Engineer: Which surface does this 94-residue minibinder cover on its target, a DnaJ domain-containing protein from Acinetobacter?

The target sequence: MNFYEILHIAENAPDEIIKLAYKGLAQKYHPDRYKGTDANQKMVQIREAYEILSNPIKRTEYDNYLCTRQISQNPYPIRILLS

The starting binder: SKKSPKELKKELKKGLKKEIAALNTLDPKDPKVKEAKKAAKAMLAVLDSDDDDDDTIYDATELAVRMYSAMIAGGIPYASPDMPKIMLDYLDAD

Here is the predicted structure of the unmutated complex.
């Protein structure tokens, strides 16, 4: 489950939507309101996703990582596609 | 002169009605349009309640994010571009 899926946003979401998603989920899963035993796990996941996606440099590196994973699912080797 | 939660909610409903009107002009069979409209209508129903408790605010926020994510993925422009900032202010208000 990638960071965009954790925040329930599109991969091309602008910064204000990333921030809105993070703040909404952080309030929803705050221990004072959320009674589930997975509250800490959800908060860790949300904070990690936001730390990466809210930083332009880290987000670019993360997006490149996702792109590489999508290329590795191609049944043809990259060498064949380029040549 | 900060806006009250009631004023922010009123502005949100106004902006959301503009978004719904714009979405209604698009192809109703488009999955991105369908998801955006579903989230937008659910958000309006939540905001139409007389209840301003924290669960109402958080439910409205989740639905707004869902609406925008579908619109962004579908290349659908905002009809009310100030609404994400108003949502952030509403979330911080209570």
């Amino acid at each position: 489950m990638n960071f965009y899926e954790i925040l329930h946003i599109a991969e091309n979401a602008p910064d204000e939507i990333i921030k809105l998603a993070y703040k909404g989920l952080a309030q929803k899963y705050h221990p004072d309101r959320y009674k589930g035993t997975d509250a800490n796990q959800k908060m860790v996941q949300i904070r990690e996703a936001y730390e990466i996606l809210s930083n332009p440099i880290k987000r670019t590196e993360y997006d490149n990582y996702l792109c590489t994973r999508q290329i590795s699912q191609n049944p043809y080797p990259i060498r064949i596609l380029l040549s | 002169s900060k806006k009250s939660p009631k004023e922010l909610k009123k502005e949100l409903k106004k902006g959301l009605k503009k978004e719904i009107a714009a979405l209604n002009t698009l192809d109703p069979k488009d999955p991105k349009v369908k998801e955006a409209k579903k989230a937008a209508k659910a958000m309006l129903a939540v905001l139409d309640s007389d209840d301003d408790d924290d669960d109402t605010i958080y439910d409205a926020t989740e639905l707004a994010v869902r609406m925008y994510s579908a619109m962004i993925a579908g290349g659908i422009p905002y009809a009310s571009p100030d609404m994400p900032k108003i949502m952030l202010d509403y979330l911080d208000a209570d």

Analyst: It covers a helical face of the target from E16 to K28, with I17, L20 and A21 forming a hydrophobic patch, plus loop residues between H8 and P14 on one side and R33 on the other. The binder's third helix runs across this surface, and its fourth lies alongside, against target E16, I17, K19, L20 and K23. All structures and binding outcomes here are computed predictions, not measurements.

Engineer: The first round is Y78M, in a binder loop. How does it fare?

Analyst: It comes out about level with the starting design in the prediction. The tyrosine only grazes target P14, E16 and I17, and methionine finds no lasting contact. Binder D54 also loses target R33, and binder S69 stops resting on target I9, at no apparent cost. The starting design remains the running best.

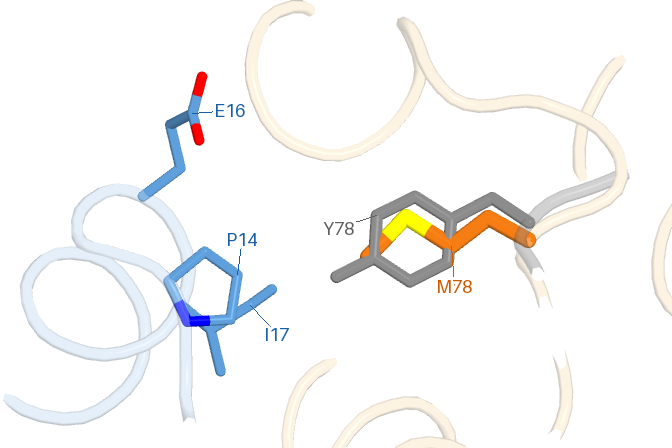
Y78M near target P14, E16 and I17, with the old side chain gray, the new one orange and target residues blue. Each close-up shows one of several predicted models, with close polar atoms joined by dashes; only those that persist from model to model count as bonds in the text.

Engineer: What about T61E, in the binder's third helix?

Analyst: That replacement is predicted to diminish binding greatly, and it is dropped. Threonine sits against target L20, whereas the glutamate variant cannot be placed reliably. A likely reason is the cost of burying a charge beside a hydrophobic residue.

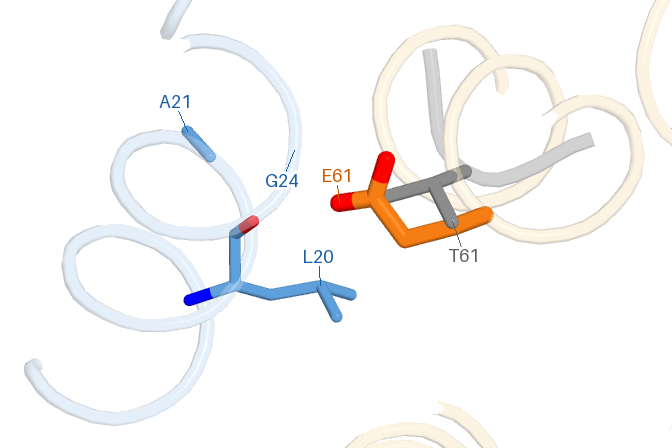
T61E with target L20, A21 and G24.

Engineer: And Y58P, a turn earlier in that helix?

Analyst: It falls far behind in the prediction, so tyrosine stays. Y58 lies against target Q27 and R33 and hydrogen-bonds to both, while the variant has no dependable docked arrangement. Proline cannot supply those interactions and may also distort the helix.

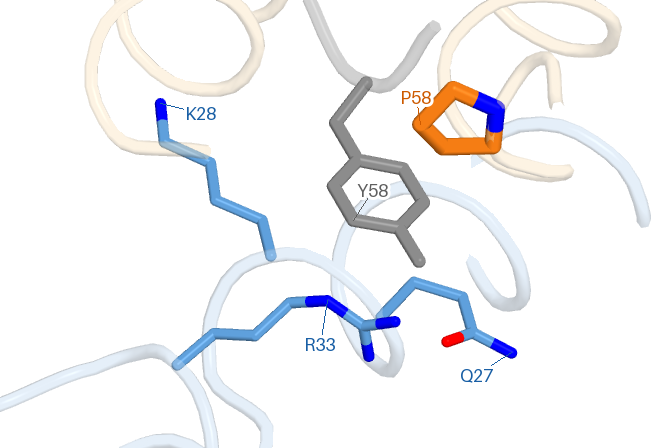
Y58P, laid onto the earlier design's pose, with target Q27, K28 and R33.

Engineer: What does A73L do, toward the end of the third helix?

Analyst: Predicted binding is about unchanged, and alanine is kept. It just brushes target A10 and N12. Leucine reaches A10 properly, but binder I72 loses target I17, so the gain and loss may cancel.

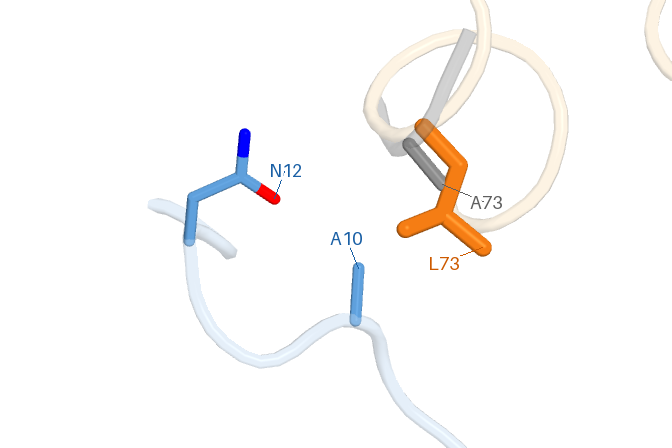
A73L beside target A10 and N12.

Engineer: How does S69L turn out, in the same helix?

Analyst: It makes a poorer predicted binder and is set aside. Serine touches target I9 and hydrogen-bonds to the backbone of H8 and A10. Leucine keeps I9 and adds I17, but cannot form those bonds. Binder E62 also loses its salt bridge to target K28, and binder I72 comes away from target A10 and N12. Extra hydrophobic contact apparently does not repay these losses.

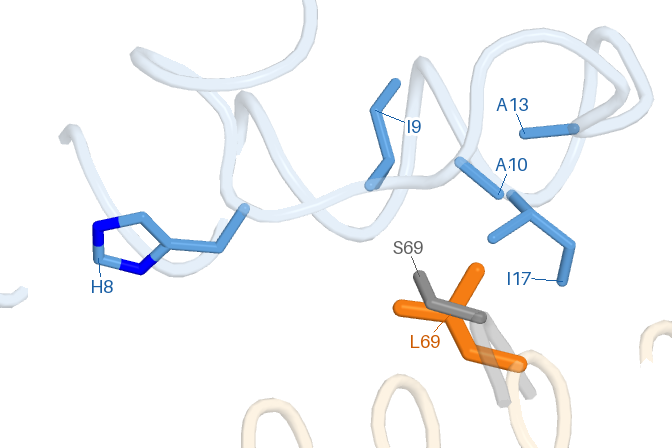
S69L among target H8, I9, A10, A13 and I17.

Engineer: Back at binder position 61, what happens with T61M?

Analyst: It comes out far ahead in the prediction and becomes the running best. The contacts do not readily explain this: threonine touches target L20, yet methionine has no consistent partner. Elsewhere, target R33 passes from binder D54 to D55, and binder I72 loses target A10. Methionine suits a helix better than threonine and lacks glutamate's charge, so it may help the helix settle beside the hydrophobic patch.

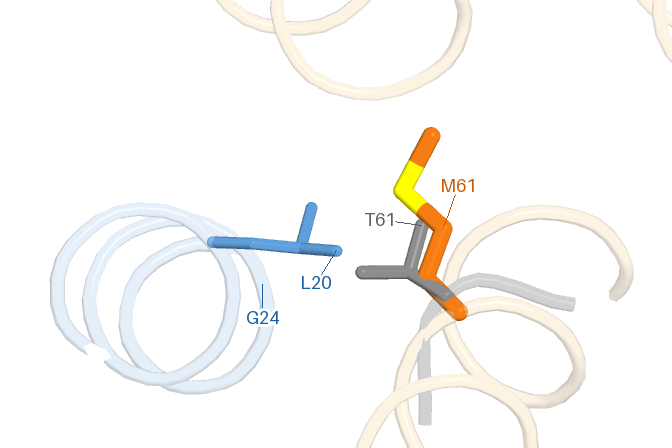
T61M with target L20 and G24.

Engineer: With M61 carried forward, what about L88F in the fourth helix?

Analyst: The result is a much poorer predicted binder, so leucine stays. Leucine meets target K19 and L20, and phenylalanine extends that to E16 and K23. However, binder D55, I72 and P84 lose their packing against target R33, A13 and I17, respectively. The bulky ring may shift the whole binder.

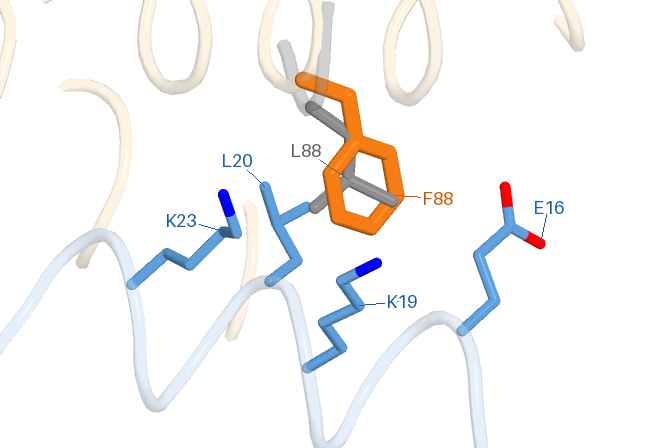
L88F against target E16, K19, L20 and K23.

Engineer: And V65I, in the middle of the third helix?

Analyst: It comes out behind in the prediction and is not kept. Both side chains rest on target L20 and A21, and binder D92 gains packing against target K23, so the contacts show no clear cause. Perhaps the space fits valine too closely to accept another carbon.

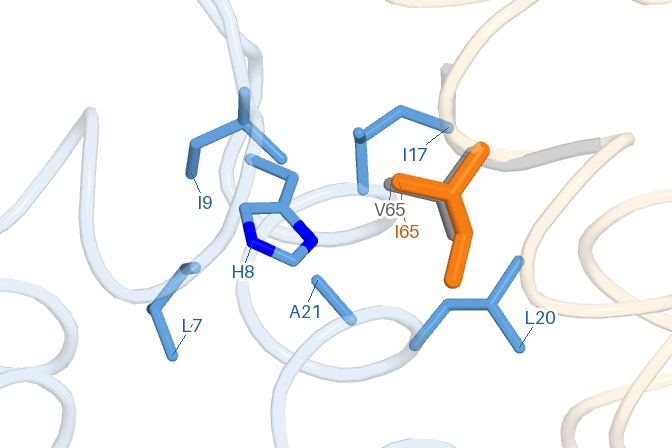
V65I with target L7, H8, I9, I17, L20 and A21.

Engineer: What does the round with S69M show?

Analyst: A large drop in predicted binding, so serine remains. Methionine touches target I9, A10 and A13, but gives up serine's hydrogen bond to the A10 backbone. Binder I72 loses its backbone hydrogen bond and packing with target N12, and binder D55 its packing with target R33. Together with the leucine result, this suggests that a small polar residue fits best against the target loop.

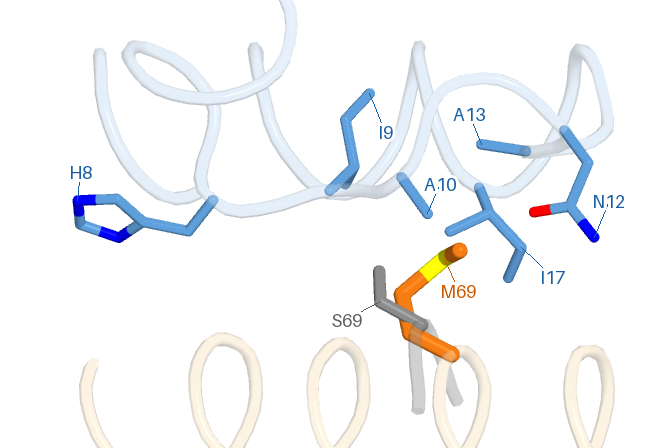
S69M among target H8, I9, A10, N12, A13 and I17.

Engineer: How about I72D, a turn further along?

Analyst: This replacement is predicted to boost binding, and it joins M61 in the running best. Isoleucine lies against target N12, A13, P14 and I17. Aspartate gives up that packing and keeps only the backbone hydrogen bond to N12. Meanwhile binder Y78 settles onto target I17, and binder L88 reaches target E16. Aspartate may suit this partly polar edge while letting other residues move closer.

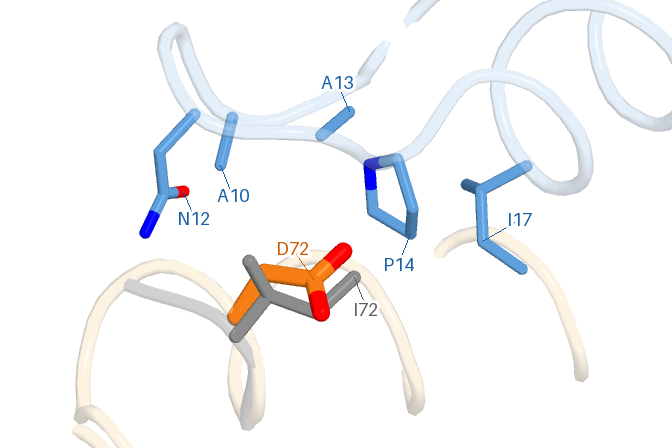
I72D with target A10, N12, A13, P14 and I17.

Engineer: On that design, what does D55I do, early in the third helix?

Analyst: It makes little difference to predicted binding, and aspartate stays. D55 lies against target R33 and forms a salt bridge with it, while isoleucine holds no contact. That peripheral bridge seems to add little, perhaps because water competes for both charges.

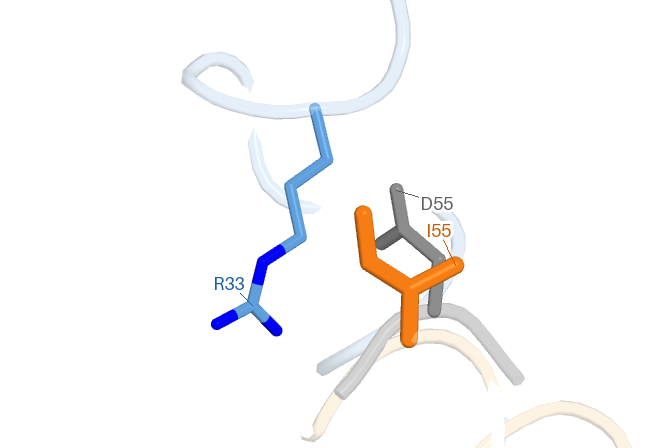
D55I beside target R33.

Engineer: And L88A, back in the fourth helix?

Analyst: The prediction puts it roughly even with the running best, which stands. Leucine touches target E16, K19 and L20, whereas alanine keeps only K19, and binder Y78 gains target P14. Compared with phenylalanine, this suggests the position tolerates losing bulk much more readily than gaining it.

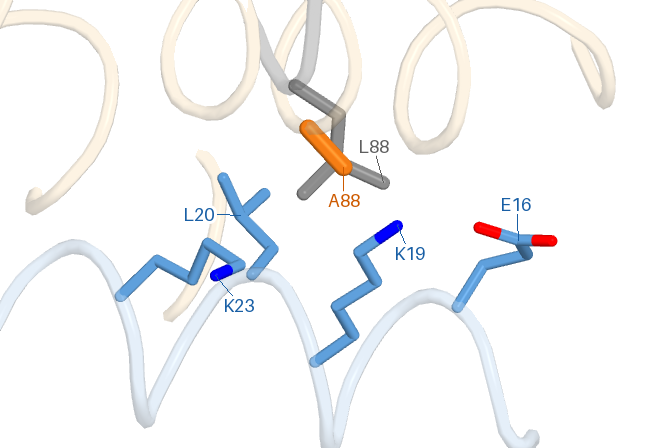
L88A with target E16, K19, L20 and K23.

Engineer: What follows from D72S?

Analyst: It is predicted to diminish binding, so D72 is retained. Both residues make the same backbone hydrogen bond to target N12, which leaves the difference unexplained. Since aspartate outdoes both isoleucine and serine, its charge may matter more than simply being small or polar.

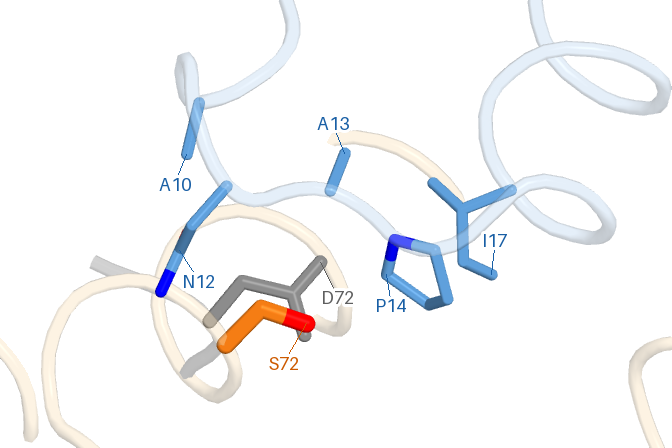
D72S near target A10, N12, A13, P14 and I17.

Engineer: How does E62S fare, in the third helix?

Analyst: It is about as good a predicted binder, and the running best is unchanged. Glutamate forms a salt bridge with target K28, and serine has no regular partner, so this bridge also looks dispensable.

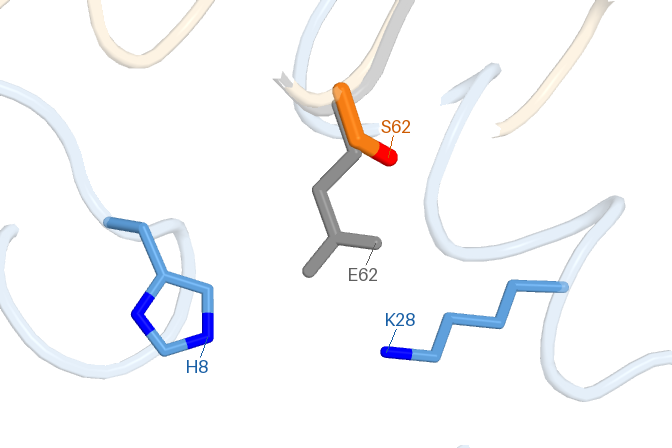
E62S with target H8 and K28.

Engineer: What about D48S, in the binder's second helix?

Analyst: Predicted binding hardly moves, and the replacement is not adopted. Neither residue maintains contact with the target, which probably explains the indifference.

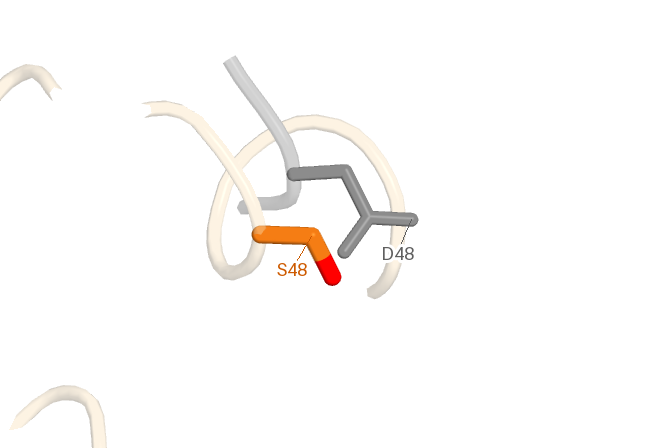
D48S, with no target residue close enough to be drawn.

Engineer: And Y68F, in the third helix?

Analyst: The two come out about even in the prediction, so tyrosine stays. Either ring leans on target I17, suggesting that the hydroxyl contributes little.

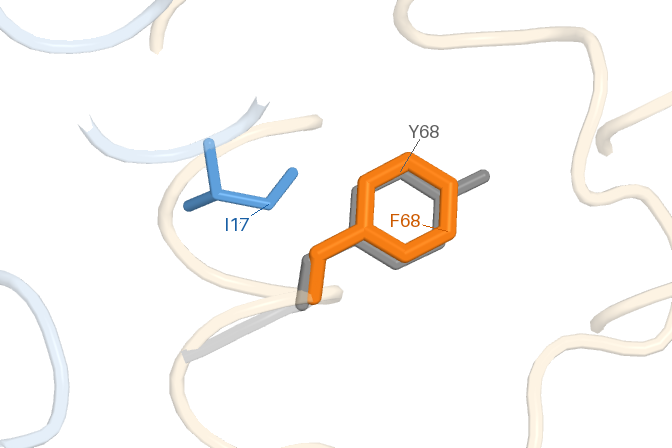
Y68F against target I17.

Engineer: What does P81A do, in the loop before the fourth helix?

Analyst: It leaves predicted binding much as it is, and proline is kept. P81 only skims target E16, and alanine makes no persistent contact, so there is probably little to lose.

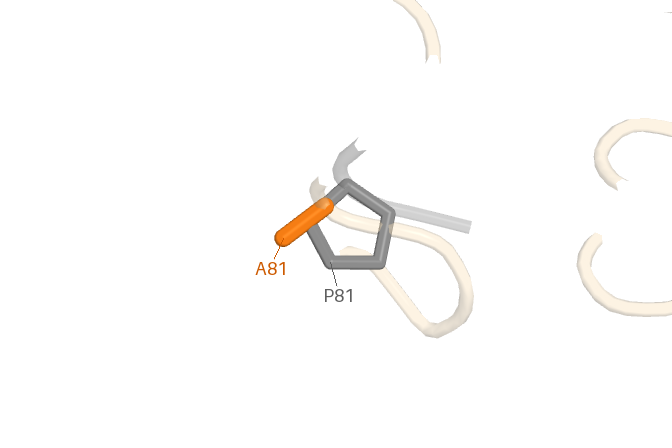
P81A, with no target residue near enough to be drawn.

Engineer: How does the round with E62P go?

Analyst: It lands about level in the prediction, leaving the running best in place. The salt bridge to target K28 disappears, as with serine, and proline adds no stable contact. Proline often disrupts helices, and the contacts do not explain why it is tolerated here.

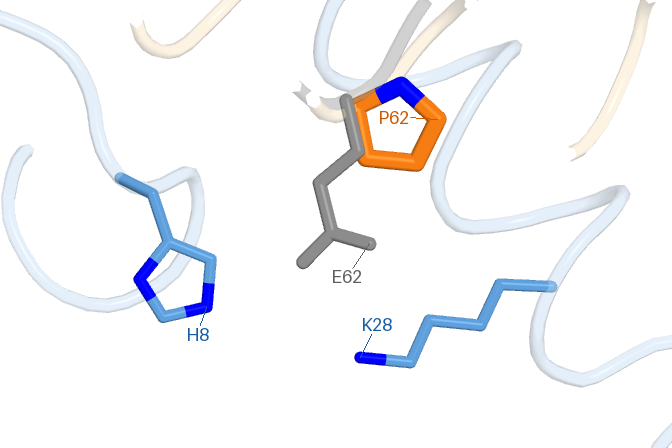
E62P with target H8 and K28.

Engineer: Which design is best overall?

Analyst: The one carrying T61M and I72D. It comes out far ahead of the start in the prediction, with a confidently modelled interface.

Its sequence: SKKSPKELKKELKKGLKKEIAALNTLDPKDPKVKEAKKAAKAMLAVLDSDDDDDDTIYDAMELAVRMYSAMDAGGIPYASPDMPKIMLDYLDAD

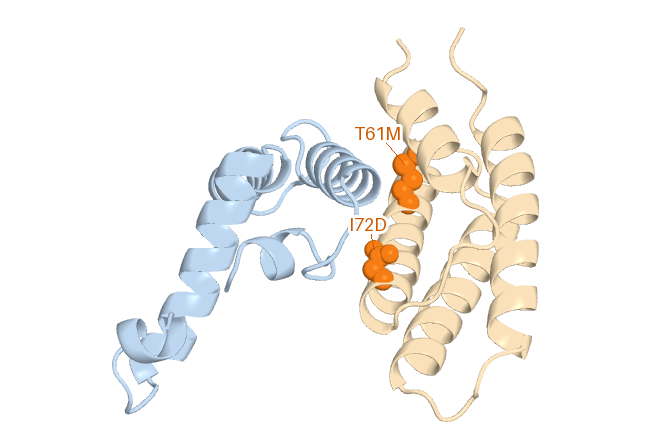
The whole final complex, with the target pale blue, the binder pale orange and the side chains changed by T61M and I72D as orange spheres.

Engineer: So what does this target want from a binder?

Analyst: The predictions favor close-fitting hydrophobic cover over target I17, L20 and A21, supplied by binder V65, Y68, Y78, P84, M87 and L88. Valine is preferred to isoleucine at 65, tyrosine or phenylalanine serves at 68, and 88 accepts leucine or alanine. On either side, they favor binder Y58 against target Q27 and R33, and a small hydrogen-bonding serine at 69 against the target's loop backbone. Methionine at 61 and aspartate at 72 bring the predicted gains, though apparently not through new contacts of their own.

The salt bridges from binder D55 and E62 each look optional, while the contacts of binder L91 and D92 with target K23 are untested. The replacements to avoid, by these predictions, are glutamate at 61, proline at 58, serine at 72, and added bulk at 65, 69 or 88, even where the larger side chain touches more of the target.